# Shaping a nanobody against an HTH cro/C1-type domain-containing protein

Our target is an HTH cro/C1-type domain-containing protein: MSMHNPPHPGEFIKATYMDPYGLSCRYLAKQLDVAASTLNRILKGQSGISPEMALRLSKALGRSPESWLAMQQAYDLWIIRKEIRLDDVHKVELSAL

Our starting nanobody, numbered sequentially along its chain, is: QVQLVESGGGMVQPGGSLRLSCAASGFTFDDYWDSWVRRAPGKGPEWVSVIFADGGFKSYADSVEGRFTISRDNAKNTLYLQMNSLKPEDTALYYCARHERGSDGPGLQYWGQGTQVTVSS

Computed backbone of the complex, before any changes:
Amino acid sequence: MSMHNPPHPGEFIKATYMDPYGLSCRYLAKQLDVAASTLNRILKGQSGISPEMALRLSKALGRSPESWLAMQQAYDLWIIRKEIRLDDVHKVELSAL
Amino acid sequence: QVQLVESGGGMVQPGGSLRLSCAASGFTFDDYWDSWVRRAPGKGPEWVSVIFADGGFKSYADSVEGRFTISRDNAKNTLYLQMNSLKPEDTALYYCARHERGSDGPGLQYWGQGTQVTVSS
Repeated sequence: MSMHNPPHPGEFIKATYMDPYGLSCRYLAKQLDVAASTLNRILKGQSGISPEMALRLSKALGRSPESWLAMQQAYDLWIIRKEIRLDDVHKVELSAL
Repeated sequence: QVQLVESGGGMVQPGGSLRLSCAASGFTFDDYWDSWVRRAPGKGPEWVSVIFADGGFKSYADSVEGRFTISRDNAKNTLYLQMNSLKPEDTALYYCARHERGSDGPGLQYWGQGTQVTVSS
């Protein structure tokens, strides 16, 4: 079942790990071993969580890498479902082969 | 007024189970996610479990993965945490929290009063 309006992982990181603990973007980026601009784009929802970033987040903040990627996937699907047209995509009849 | 009310805490022996409930009332905003957050003695808050409003996504802290299960009954507006294989380090005050998302700013967070879970022999 598709999710309705799931948060971008950046919003979740900010609400769950940064704001309650007073962590800055600069500090968290240093702990993740990434440029602050890289993390900032994720926090603003301008970039997604790559598999590599999911591993970094899992080590630094916890939760499984699969959980991080699933959150990104839910967001991406919700976004693209609103924009994509599938009228010309047709079911393949595999039993006819 | 909006309200989150936890229940189901108590004392249990190691290896035991508890089920926490959180009844939500008065909320009219439907774009949110819910969490179970615990605060152990001498420690800061730990977001042990998260569930999105439609129940499609769930996530757990490493310390509880495989032992705790978050769920939600939208018809009853109630959040649950099933806690199995409890350990002394699970002793904490457990809160439910709702994060209402902002359209162009920080969202709003609401907290219950908490329910105590104590795991000891």

The structures here are computed, so take every effect on binding as a prediction rather than a measurement.

## Polar contacts and the CDR3 loop

We begin with Ser59Trp/Arg101Lys. Ser59, in CDR2, hydrogen-bonds to target Arg63 and Ser67. Arg101, in CDR3, forms a salt bridge with target Glu11 and bonds to the backbone of target Asn5. This variant's predicted affinity is lower than that of the starting design, which remains our incumbent. No reliable binding pose emerges. Tryptophan may crowd a small polar site, or lysine may lack arginine's reach.

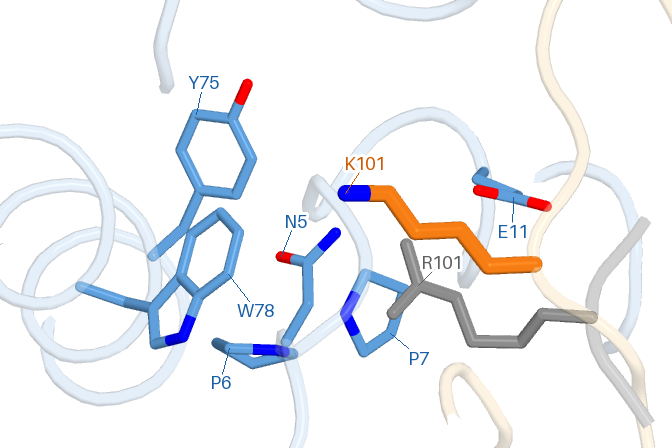
Here is Arg101Lys, with the old side chain gray, the new one orange, and target residues including Asn5, Pro7 and Glu11 blue. In every panel, a dashed line is a polar contact in that particular model; the text follows the consensus of the predictions, so the two can differ.

Now take Gln109Tyr, in CDR3, where the glutamine only grazes target Ala15. The variant is predicted to bind better and becomes the incumbent. The tyrosine rests against Ala15 and hydrogen-bonds to target Thr16, so a ring with a polar tip seems to suit this stretch of helix.

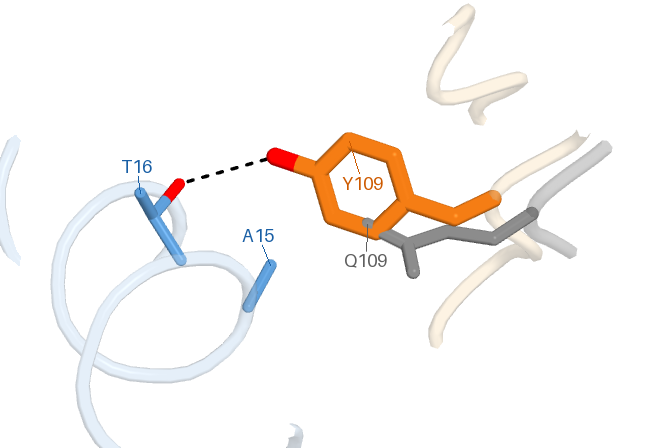
Gln109Tyr appears beside target Ala15 and Thr16.

Val50Thr/Ser59Asp/Arg101Asn changes the CDR2 valine lying against target Phe12, along with the partners of target Arg63 and Glu11. In the model, it performs far worse than the incumbent and finds no convincing placement. Asparagine cannot keep the salt bridge, and threonine brings polarity to a greasy contact, but we cannot separate the edits' effects.

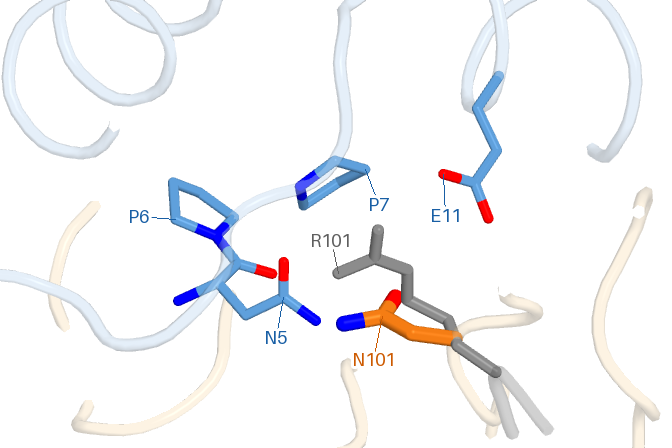
Arg101Asn is laid onto the earlier pose, near target Asn5, Pro7 and Glu11.

## CDR2 and the target's N-terminal loop

In Phe52Leu/Tyr109Leu, we replace the CDR2 ring covering target Met3, Pro6, Pro7 and Met71, and the tyrosine at target Ala15 and Thr16. Computed affinity comes out lower than the incumbent's. Leu52 keeps the prolines but loses the methionines, and Leu109 makes no lasting contact. Binder Arg101 gains a hydrogen bond to target Asn5, apparently too little to offset the leucines' shorter reach.

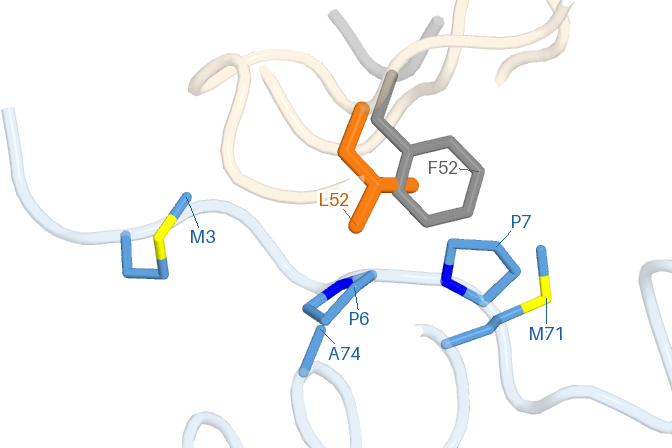
Phe52Leu sits among target Met3, Pro6, Pro7 and Met71.

What about Asp54Arg? This CDR2 aspartate leans on target Met3 and hydrogen-bonds to the backbone of target His4. The variant is expected to bind far worse, and its pose is uncertain. A long, positive side chain probably fits poorly where a short hydrogen-bond acceptor sat.

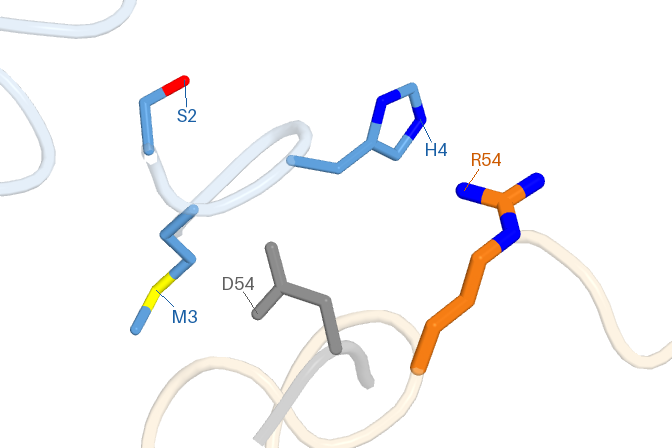
Asp54Arg is shown with target Ser2, Met3 and His4.

Next comes Trp33Ala/Asp54Tyr/Phe57Ser. Trp33, in CDR1, spans target Pro7, Glu11, Phe12 and Ala15. Asp54 meets target Met3 and His4, while Phe57, in CDR2, touches target Met3, Ser67, Ala70 and Met71. The prediction puts this candidate below the incumbent. Ala33 loses its hold, the other new side chains only brush the target, and the nanobody shifts, trading some contacts for others. Removing so much aromatic surface plausibly loosens it.

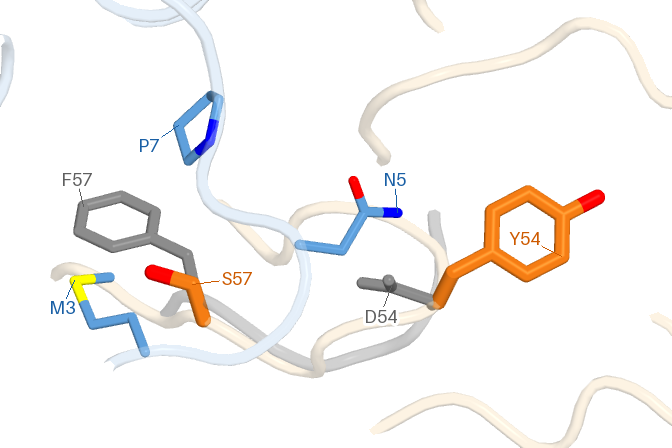
Phe57Ser and Asp54Tyr appear near target Met3, Asn5 and Pro7, with the old binder laid onto the new pose.

Phe52Tyr/His99Asp/Tyr109Ile edits the ring by target Pro7 and Met71, plus the CDR3 residues touching target Ala15. Its modelled affinity is far lower than the incumbent's, with no dependable pose to inspect. A hydroxyl or a charge may be costly against nonpolar surface, and isoleucine cannot supply the bond to target Thr16.

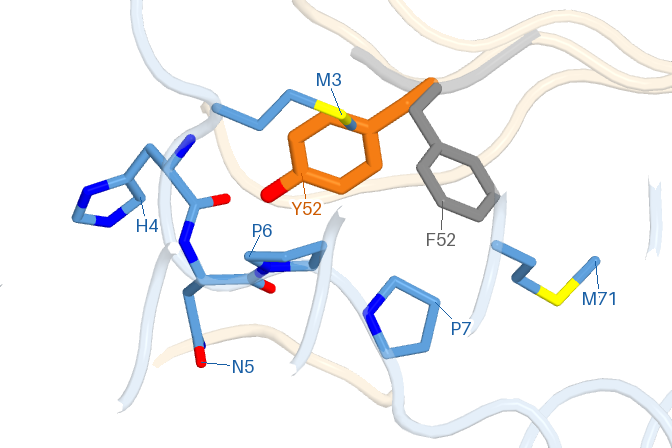
Phe52Tyr is laid onto the earlier pose, among target Met3, Pro6, Pro7 and Met71.

Trp33Met/Asp54Asn/Gly56Met replaces the tryptophan over target Phe12, the aspartate at target His4, and a CDR2 glycine that skims target Met3. We get a prediction of much weaker binding, and no settled placement. Perhaps flexible methionine cannot stand in for the broad tryptophan ring, though the other edits could contribute.

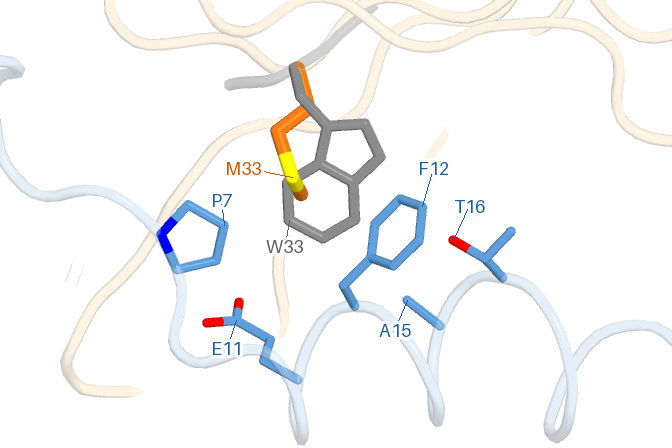
Trp33Met is laid onto the earlier pose, facing target Pro7, Glu11, Phe12 and Ala15.

Now consider Gly56Tyr alone, at that same glycine near target Met3. It performs about on par with the incumbent in the model, so it is not kept. The ring finds no steady partner, and binder Asp54 loses its bond to target His4, which suggests that this bond is dispensable.

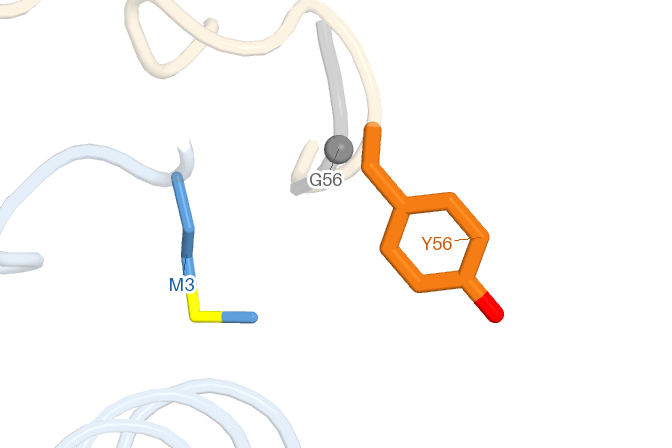
Gly56Tyr is drawn with target Met3.

## Around the target helix from Glu11 to Thr16

Gly56Tyr/His99Phe pairs that edit with one at the histidine resting on target Ala15. Predicted affinity is higher than the incumbent's, and both edits carry forward. Phe99 still contacts Ala15 and Tyr56 remains unengaged, while binder Asp54 and Phe57 let go of target His4 and Met3, respectively. Since Gly56Tyr alone changes little, His99Phe probably supplies the gain, its nonpolar ring better matching alanine's methyl group.

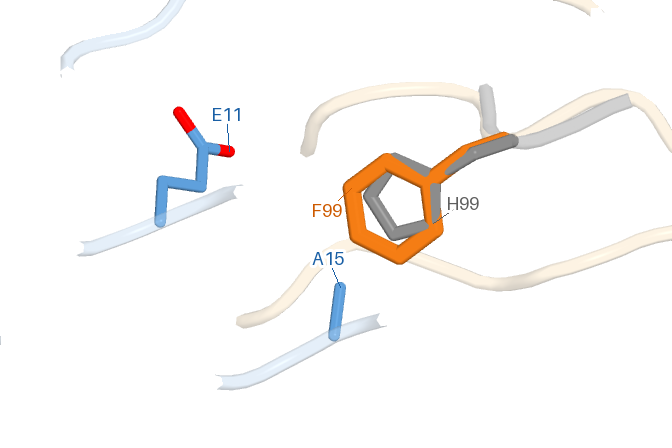
His99Phe appears beside target Glu11 and Ala15.

With Phe52Glu/Arg101Tyr, we edit the ring on target Met3, Pro7 and Met71, and the arginine paired with target Glu11. The variant is computed to bind far worse, and no trustworthy pose forms. The likely costs are a charge in a hydrophobic patch and a missing salt bridge.

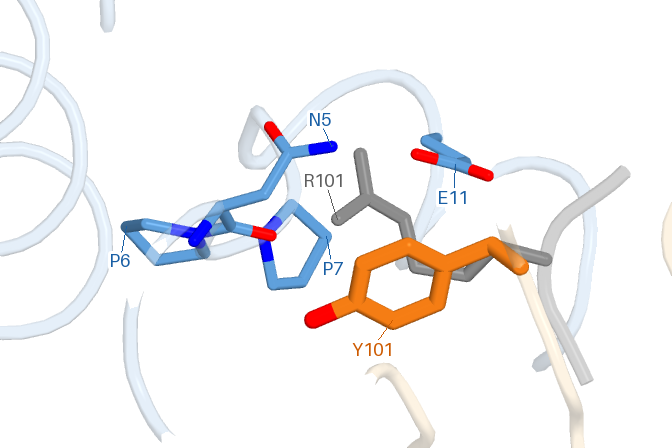
Arg101Tyr is laid onto the earlier pose, near target Asn5, Pro7 and Glu11.

Ser59Asn/Tyr109Ala alters the serine bonded to target Arg63 and Ser67, and the tyrosine bonded to target Thr16. Its predicted performance falls far below the incumbent's. Asn59 bonds to Arg63 and touches target Phe12 but misses Ser67, while Ala109 loses contact. The nanobody shifts, and its framework gives up backbone bonds to target Tyr21 and Arg63, so the replaced side chains may help set its orientation.

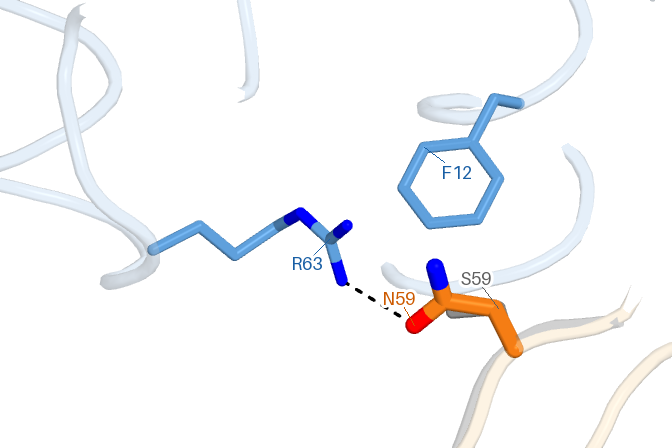
Ser59Asn is shown with target Phe12 and Arg63, with the old binder laid onto the new pose.

Consider Trp33Phe/Phe52Met, at the rings that share target Pro7 and reach target Phe12 and Met71, respectively. Expected affinity is far lower than the incumbent's. In a shifted pose, Phe33 touches Phe12 and Met71, Met52 moves to target Ala74, and binder Phe99 takes over much of the tryptophan's former surface. Hydrophobicity alone seems insufficient here without the matching size and shape.

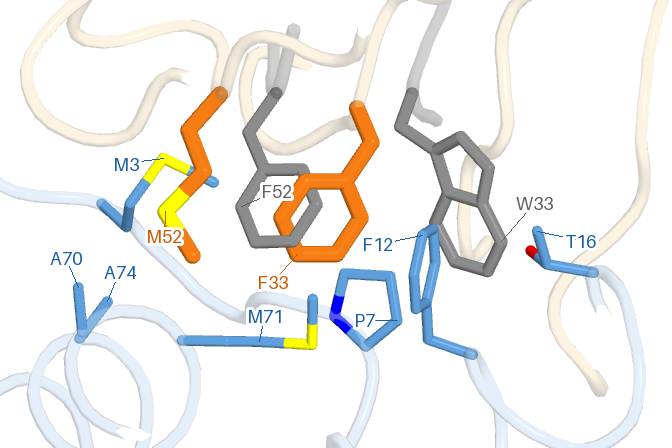
Trp33Phe/Phe52Met appears among target Pro7, Phe12, Met71 and Ala74.

Phe52Leu/Phe99Leu/Tyr109Leu puts leucine in place of the ring by target Pro7 and those on target Ala15. This variant is predicted to bind far worse, with its placement unresolved. Flat rings may cover these surfaces in a way that branched leucine cannot.

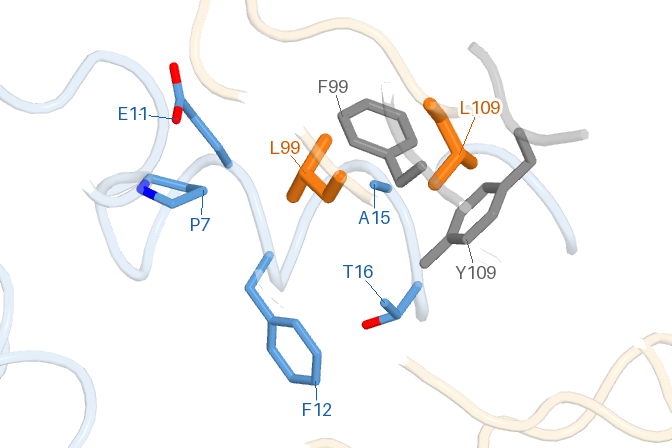
Phe99Leu and Tyr109Leu are drawn with target Glu11, Phe12, Ala15 and Thr16.

## CDR2 beside target Ala70 and Met71

In Phe29Ser/Ala53Gly/Phe57Ile, neither Phe29 in CDR1 nor Ala53 in CDR2 starts with a steady target contact, while Phe57 lies on target Ala70 and Met71. In the model, this candidate outperforms the incumbent and replaces it. Ile57 keeps those contacts, Gly53 grazes target Met3, and Ser29 stays unengaged. Binder Tyr56 now reaches target Ser2 and Met3, and binder Phe52 reaches target Phe12. Smaller side chains may let CDR2 settle closer, though no single edit can claim the credit.

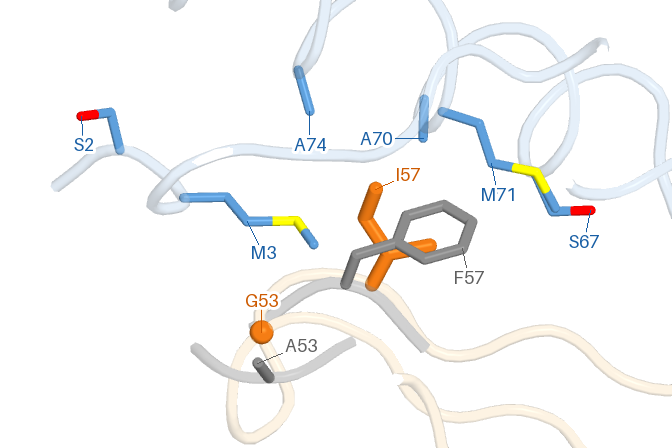
Phe57Ile and Ala53Gly sit near target Ser2, Met3, Ala70 and Met71.

Ile57Pro edits that same contact with target Ala70 and Met71. Its computed affinity is lower than the incumbent's, so isoleucine stays. Proline keeps these partners and adds target Met3, but binder Tyr56 loses target Ser2. The contacts alone hardly explain the drop; proline may restrict the loop's backbone.

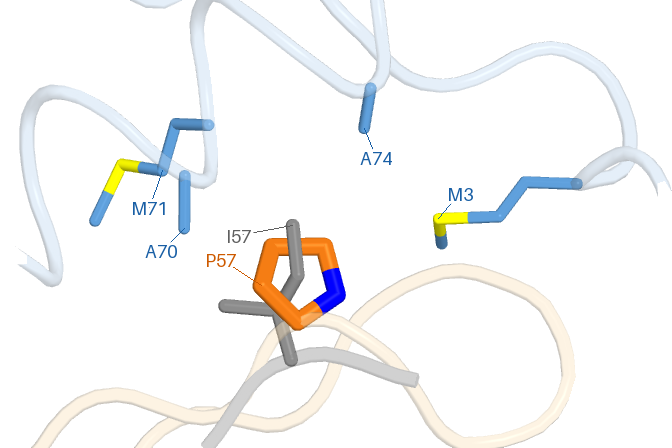
Ile57Pro is shown with target Met3, Ala70, Met71 and Ala74.

## The whole interface

Our best design carries Phe29Ser/Ala53Gly/Gly56Tyr/Phe57Ile/His99Phe/Gln109Tyr. It has a confidently modelled interface and is predicted to bind far better than the starting nanobody.

Its sequence is: QVQLVESGGGMVQPGGSLRLSCAASGFTSDDYWDSWVRRAPGKGPEWVSVIFGDGYIKSYADSVEGRFTISRDNAKNTLYLQMNSLKPEDTALYYCARFERGSDGPGLYYWGQGTQVTVSS

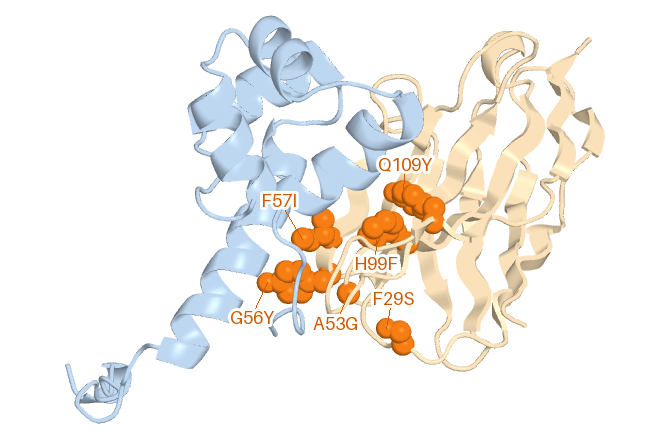
The final complex shows the target in pale blue and the binder in pale orange, with side chains that differ from the start as orange spheres.

So what does this target want? The predictions favor aromatic cover from the binder: Trp33 and Phe52 around target Pro7 and Phe12, Phe99 on target Ala15, and Tyr109 reaching target Thr16. Binder Val50 adds nonpolar contact, and framework Pro45 and Trp47, never edited, hold target Tyr21.

Around that core, they favor a small, polar Ser59 for target Arg63 and Ser67, and a long, positive Arg101 for target Glu11. In CDR2, they favor hydrophobic Ile57 in company with Gly53 and Tyr56.

They argue most directly against arginine at binder position 54 and proline at 57. On the weaker evidence of combined edits, they also discourage shrinking the rings at 33, 52, 99 and 109, putting acidic side chains at 52 or 99, and replacing Ser59 or Arg101.